# Shaping a nanobody against a DUF5606 domain-containing protein

The target, a DUF5606 domain-containing protein, has a single tryptophan. It sits in a helix, beside isoleucines that offer a hydrophobic landing place for a nanobody loop.

Target sequence: MSLEKILSISGKPGLYVLKVQTRTGFVAESLLDGKKITVSLKSNVSLLSEISIYTYESEKPLAEIMQNIAKRENNGQTISHKEDNATLLSYFREVLPEYDEERVYASDVKKIVSWYNTLQEKGLLVADAPAVAEEDTTPTTEEVVAEKAKAPAKKAKAKKE

Starting nanobody: QVQLVESGGGSVQAGGSLRLSCAASGVPGNFYAMGWFRQAPGKQREFVAAILHLGGITYYADSVKGRFTITRDNAKNTMYLQMDSLKPEDTAVYYCNAVKLNISGDLEEYWGQGTQVTVSS

Computed backbone of the complex, before any changes:
Amino acid sequence: MSLEKILSISGKPGLYVLKVQTRTGFVAESLLDGKKITVSLKSNVSLLSEISIYTYESEKPLAEIMQNIAKRENNGQTISHKEDNATLLSYFREVLPEYDEERVYASDVKKIVSWYNTLQEKGLLVADAPAVAEEDTTPTTEEVVAEKAKAPAKKAKAKKE
Amino acid sequence: QVQLVESGGGSVQAGGSLRLSCAASGVPGNFYAMGWFRQAPGKQREFVAAILHLGGITYYADSVKGRFTITRDNAKNTMYLQMDSLKPEDTAVYYCNAVKLNISGDLEEYWGQGTQVTVSS
């Protein structure tokens, strides 16, 4: 299962498929309505392949969690993100028994099951990503003002400065 | 358990080149970002370069722009820093850094133990 081109964009509903990288940002296609949007380099965008879930000893990649859900559900839909918190957390305990109950919240489980159901409906939970005609968008010049690594979160900045 | 191990440090004359490597193990999926920081004796750790997973976007400190190049090999879970036109001011311990994104939006930061780079006149 590959989530390498699946995006979550802050402030925008649903999931997106990364289509091309351009000089000024990215072109992404909505899984909700198929419309393409341009997303700037400064937008809060996350690849699902970058996301992990806390366990007591470490972390597990979201892709592995999605595979576990798919196996449990025989590649069908799972429980609705609209279930109550107790139901969602109980379900997740079965999916990932080692999840860190102090750091993983019902709201996180809602995202996971909602995203799973979206990706399952679109047939994107298979071993390979859908074939996508990719345009070579290697920028001739991509200038980034030299700065500290853009701190993706204030937490990382605070610990090492 | 995530571990970052730097290699490739050493001594070189000014104008020379070195290539640093950072091998990651125990990684749960992809890092949101990886990068290099450095610390000279008696000075604060300073940013050198970073590479985002999304699109391979790179950032450089002004002091190294045009001389250093950061790259990544996802298949080997390894990041590289090619350092050309080295100056005595580049002498420092170089640290590999990586940032992992959590489902809640939190970032977990990981550091290597560092590798010494010494540039003599």

All structures and binding effects here come from computation, and none is an experimental measurement. Numbering runs sequentially along each chain, without an antibody scheme. Residues belong to the nanobody unless marked as the target's.

That tryptophan is target W115, and I103 in CDR3 packs against it. Both I103 and L101 form backbone hydrogen bonds with target S52, on a strand. CDR2 rests on a second hydrophobic patch around target F26, while CDR1 reaches target E4 and E59. Each candidate adds mutations to the incumbent, the best design so far, and is compared with it.

## Candidate 1: H53N and Y110G

With H53N and Y110G, predicted affinity falls. In CDR2, H53 hydrogen-bonds to target E4 and packs on target L47 and E50, while Y110 in CDR3 only grazes target E59. Asparagine may be too small to do all the histidine's work, but the candidate has no reliable pose to test that idea.

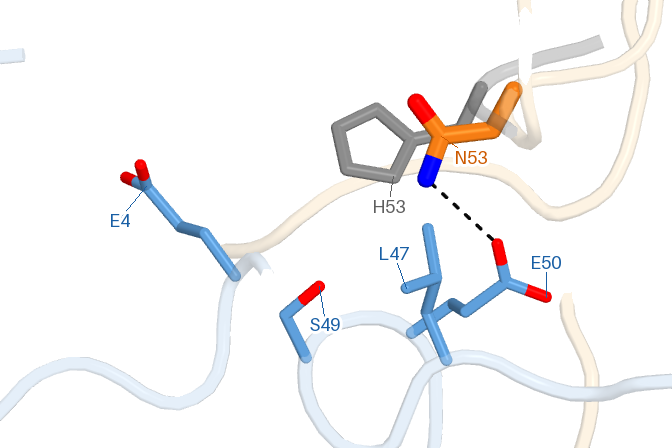
H53N near target E4, L47, S49 and E50, with the old side chain gray, the new one orange and target residues blue. Throughout, dashed lines are the polar contacts of just the one model drawn; the text follows the consensus of the predictions, so the two can differ.

## Candidate 2: G29D and L107F

G29D in CDR1 and L107F in CDR3 are predicted to weaken binding sharply. G29 only brushes target P61, and L107 has no lasting contact. Losing glycine's flexibility could strain the loop, but the new pose is uncertain and the old contacts do not explain so large a drop.

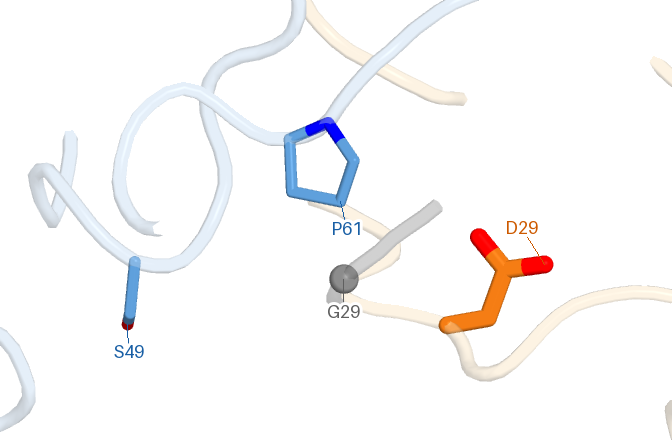
G29D beside target S49 and P61.

## Candidate 3: K100W, S104N and E108V

Three CDR3 mutations, K100W, S104N and E108V, reduce predicted binding. K100 hydrogen-bonds to the backbone of target E50, and E108 hydrogen-bonds to target Y54 and forms a salt bridge with target R103. S104 is peripheral. Hydrophobic replacements probably suit these polar partners poorly, though no dependable pose emerges.

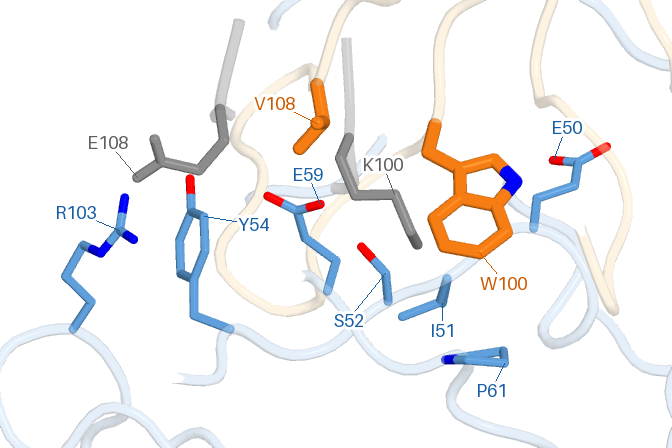
K100W and E108V among target E50, S52, Y54, E59 and R103.

## Candidate 4: G55R, I57T and L101I

The candidate carrying G55R, I57T and L101I is predicted to bind worse. In CDR2, R55 packs on target Q21 and L41, replacing glycine's backbone hydrogen bond to that glutamine. The smaller, polar T57 loses isoleucine's packing on target F26 and L41, a plausible cost. I101 keeps its backbone pairing with target S52, but neighboring N102 loses its bond there.

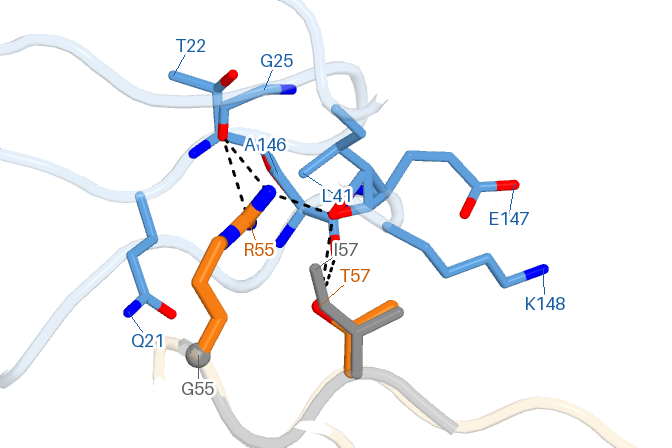
G55R and I57T near target Q21 and L41.

## Candidate 5: G29E and E109M

Predicted affinity drops with G29E and E109M. E29 makes no stable contact, while M109 in CDR3 gains packing on A151 in the target's tail. The nanobody shifts, losing the hydrogen bonds from N30 to target E4 and from G55 to target Q21. The small hydrophobic gain apparently cannot compensate.

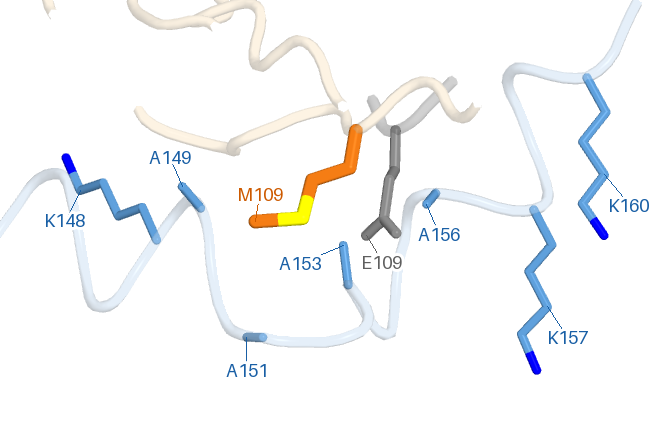
E109M beside the target's tail, including K148, A151 and K157.

## Candidate 6: Y32H and V99L

Y32H and V99L are predicted to strengthen binding. In CDR1, Y32 barely reaches target V45 and E50, whereas H32 packs on that glutamate and hydrogen-bonds to it. A compact ring that donates a hydrogen bond is a natural partner for a carboxylate.

Position 99 in CDR3 has no steady contact before or after, though it could influence the loop's shape. As the pose adjusts, K100 gains a hydrogen bond to target S52 and E108 loses its bond to target Y54. Both mutations enter the incumbent.

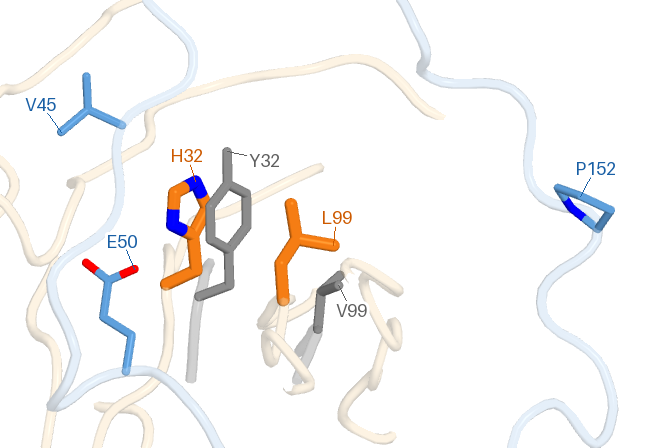
Y32H and V99L with target V45, E50 and P152.

## Candidate 7: K100G and D106G

Predicted binding is reduced by K100G and D106G. In CDR3, K100 hydrogen-bonds to target S52 and the backbone of target E50, and D106 to target Y54. Neither glycine holds on to the target. New bonds form elsewhere, but probably do not make up for the missing side chains and a floppier loop.

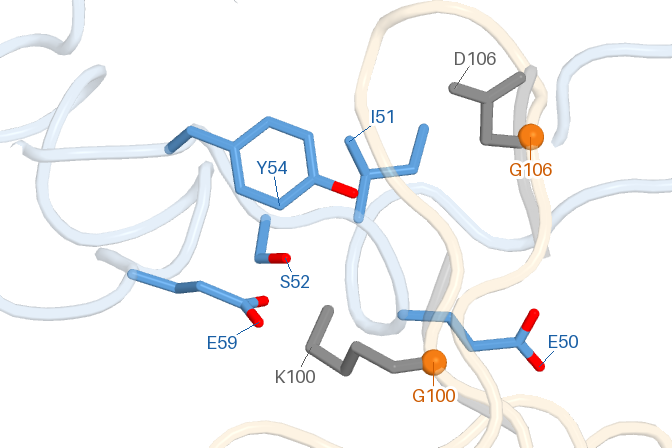
K100G and D106G near target E50, S52 and Y54.

## Candidate 8: G55L and Y59K

With G55L and Y59K in CDR2, predicted affinity rises. L55 gives up glycine's backbone hydrogen bond to target Q21 and packs on target L18, Q21 and F26. Leucine seems better matched to this largely hydrophobic surface than the arginine of candidate 4, although neither is tested alone. Position 59 trades packing on target E143 for target A146. Both mutations are carried forward.

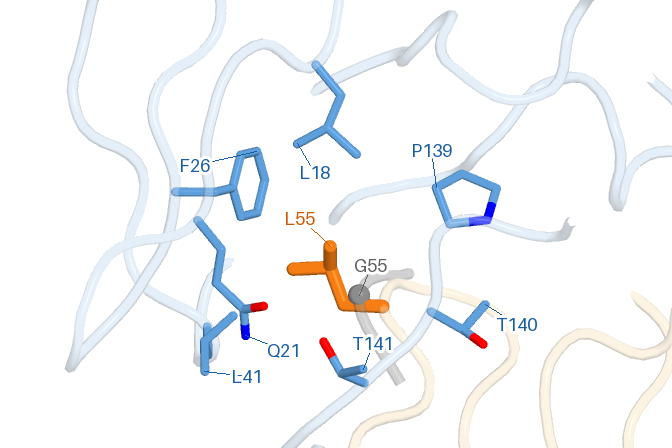
G55L against target L18, Q21 and F26.

## Candidate 9: L54W and D106I

The pair L54W and D106I is predicted to bind much worse. L54 in CDR2 packs on target L47, and tryptophan extends that to target L7, F26 and V45. Meanwhile I106 cannot keep aspartate's hydrogen bond to target Y54. Either that loss or strain from the bulky ring could be responsible, so broader packing is no guarantee of a better design.

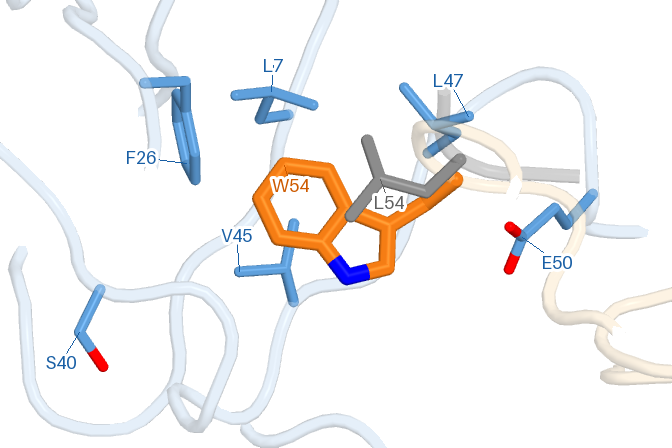
L54W among target L7, F26, V45 and L47.

## Candidate 10: N30V, I51P and Y110I

Combining N30V, I51P and Y110I lowers predicted affinity steeply. V30 keeps a backbone link to target S49 and packs on target E50, but lacks asparagine's hydrogen bond to target E4. Neither P51 nor I110 holds a target contact. Proline may distort the base of CDR2, which would fit H53 losing its bonds to target E4 and S49, and L55 leaving target L18.

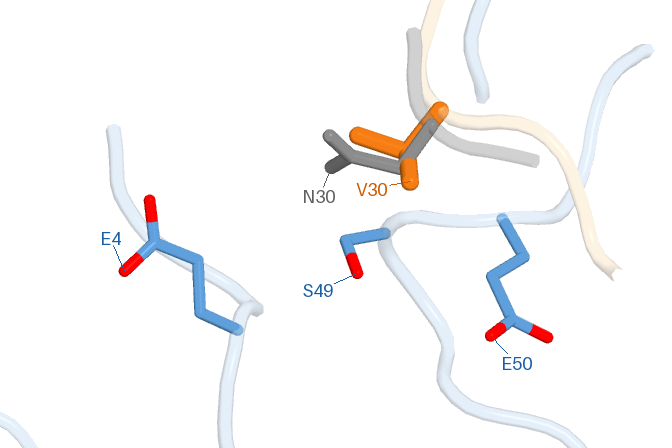
N30V beside target E4, S49 and E50.

## Candidate 11: N30P and S104N

N30P and S104N leave predicted binding essentially unchanged. P30 replaces hydrogen bonds to target E4 and S49 with packing on target S49 and E50, and N104 stays peripheral. The bonds from N30 therefore look replaceable, which points toward the other mutations in candidate 10. The incumbent stays.

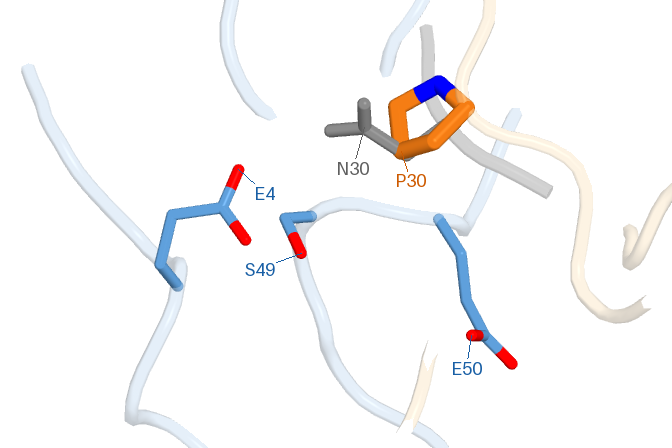
N30P with target E4, S49 and E50.

## Candidate 12: G56L, K59S and D106E

G56L, K59S and D106E together are predicted to weaken binding. L56 finds no steady partner in place of glycine's faint contact with target T140, and S59 loses the packing on target A146. E106 keeps aspartate's charge but not its hydrogen bond to target Y54, suggesting that length matters there.

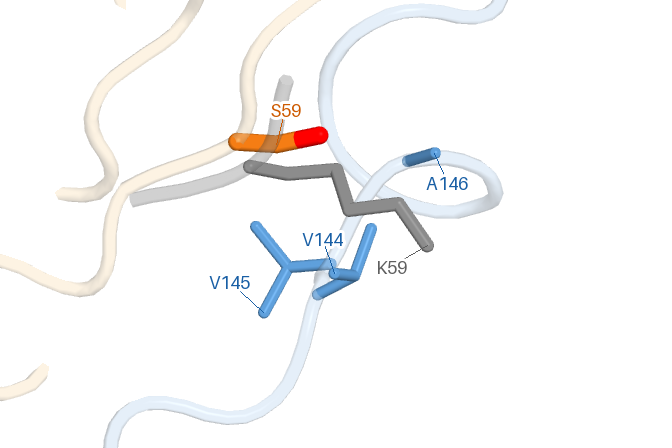
K59S near target V144, V145 and A146.

## Candidate 13: G56N and K100W

Predicted affinity falls a long way with G56N and K100W. Neither new side chain settles against the target, and lysine's hydrogen bonds to target E50 and S52 disappear. E108 gains bonds to target Y54 and R103 without rescuing the design. Along with candidates 3 and 7, this suggests that position 100 needs a long, polar side chain.

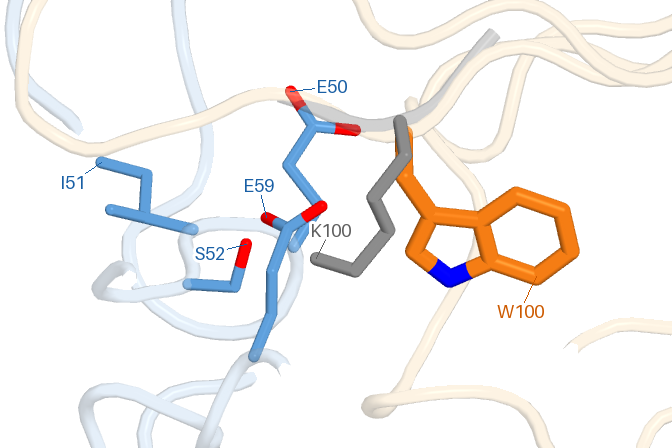
K100W near target E50, I51, S52 and E59.

## Candidate 14: H32D and I57W

With H32D and I57W, predicted binding is greatly reduced. Aspartate would bring a negative charge toward target E50, where H32 makes a hydrogen bond. Tryptophan may crowd the space where I57 packs on target L41 and E142. Both explanations are tentative, because the candidate cannot be placed with confidence.

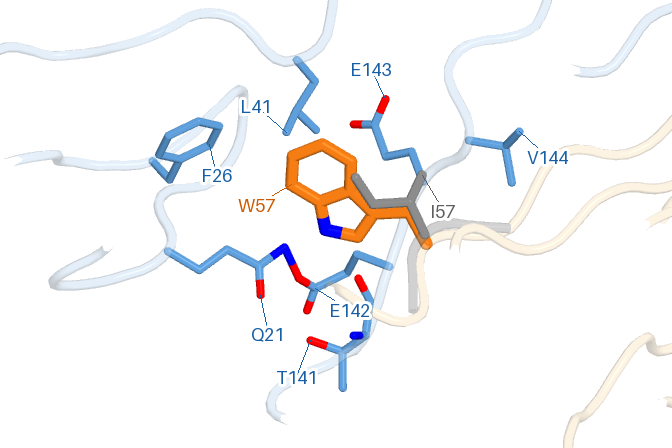
I57W laid onto the incumbent's pose, near target F26, L41 and E142.

## Candidate 15: L52K, H53R and N102Y

The candidate with L52K, H53R and N102Y is predicted to bind better. R53 turns histidine's hydrogen bond to target E4 into a salt bridge and still packs on target L47. Y102 gives up a bond to the backbone of target S52, but lies across target S52, Y54 and E59 and hydrogen-bonds to the glutamate. K52 loses leucine's packing on target V145 and only skims target V45.

In the shifted pose, K100 forms a salt bridge with target E59, and E108 with target R103. Better charge pairing and the tyrosine's broad surface are plausible contributors, though their shares cannot be separated. All three mutations join the incumbent.

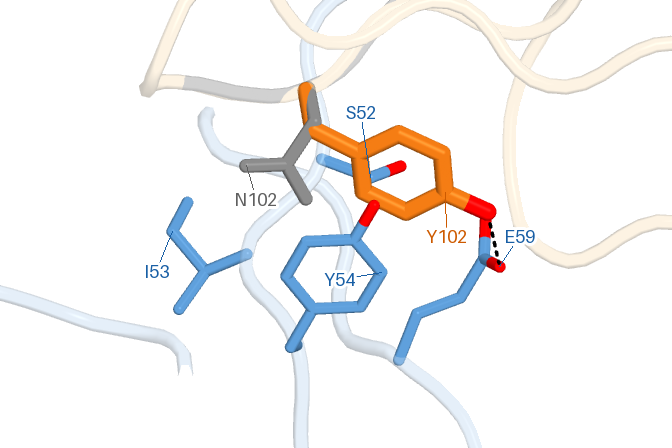
N102Y against target S52, I53, Y54 and E59.

## Candidate 16: G29L, N30Q and K52V

G29L, N30Q and K52V bring predicted affinity down. The longer Q30 loses asparagine's hydrogen bond to the backbone of target S49 and its packing on target E50. L29 and V52 make no lasting contact, and E108 loses its salt bridge with target R103. Every replacement of G29 accompanies a decline, hinting that CDR1 needs glycine there.

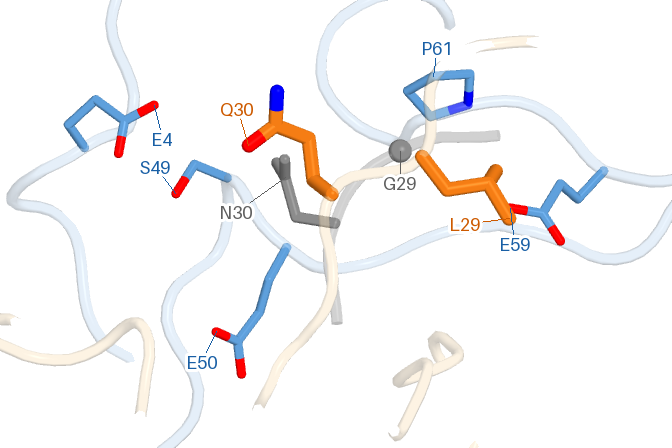
N30Q and G29L near target E4, S49, E50 and P61.

## Candidate 17: Y102K and S104E

Y102K with S104E is predicted to bind worse. K102 keeps tyrosine's packing partners and forms a salt bridge with target E59. However, E104, while packing on target Y54 and R103, sits close to target D108. E108 also loses its salt bridge and ends up near target E59. Repulsion between like charges may outweigh the new pairing.

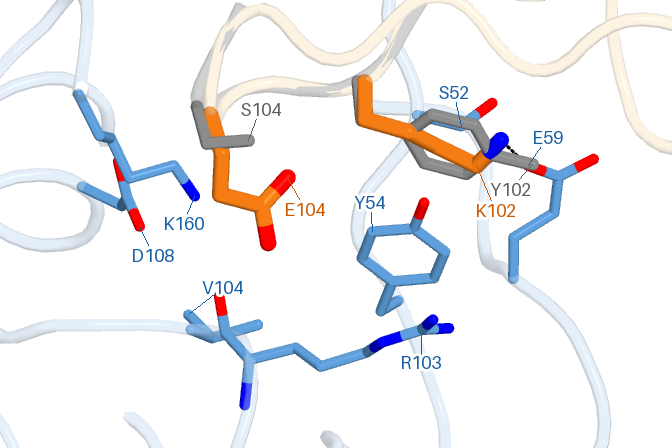
Y102K and S104E among target Y54, E59, R103 and D108.

## What this target wants

The best design is candidate 15, which carries Y32H, L52K, H53R, G55L, Y59K, V99L and N102Y. It is predicted to bind far better than the starting nanobody, with a confidently modelled interface.

Final nanobody: QVQLVESGGGSVQAGGSLRLSCAASGVPGNFHAMGWFRQAPGKQREFVAAIKRLLGITKYADSVKGRFTITRDNAKNTMYLQMDSLKPEDTAVYYCNALKLYISGDLEEYWGQGTQVTVSS

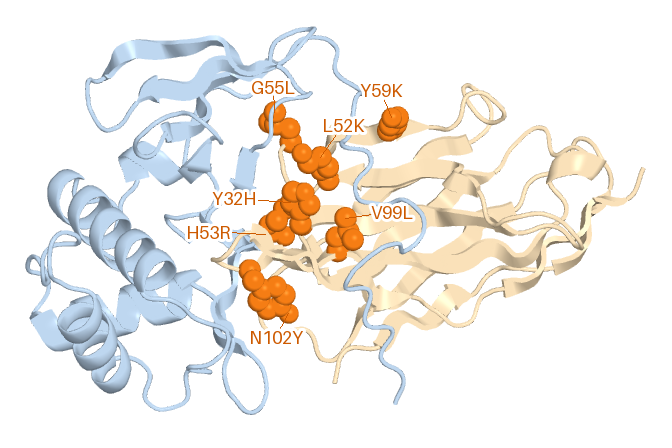
The final complex, with the target pale blue, the nanobody pale orange and the mutated side chains as orange spheres.

The predictions favor a CDR3 that pairs with target S52 through the backbones of L101 and I103. I103, never varied, packs on target I51, I53, I112 and W115. In CDR2, they favor medium-sized hydrophobic side chains: L54, L55 and I57 cover target L18, F26, L41, V45 and L47.

Around these patches, they favor hydrogen-bond donors and positive charges facing the target's glutamates: H32 at target E50, R53 at target E4, and K100 and Y102 at target E59. Acidic residues fit where they have specific partners, with D106 at target Y54 and E108 at target R103 and K157.

Since mutations always come in groups, the warnings are inferences. The predictions argue against tryptophan at 54, 57 or 100, proline at 51, replacing G29 or G56, and placing negative charge beside target E50 or D108.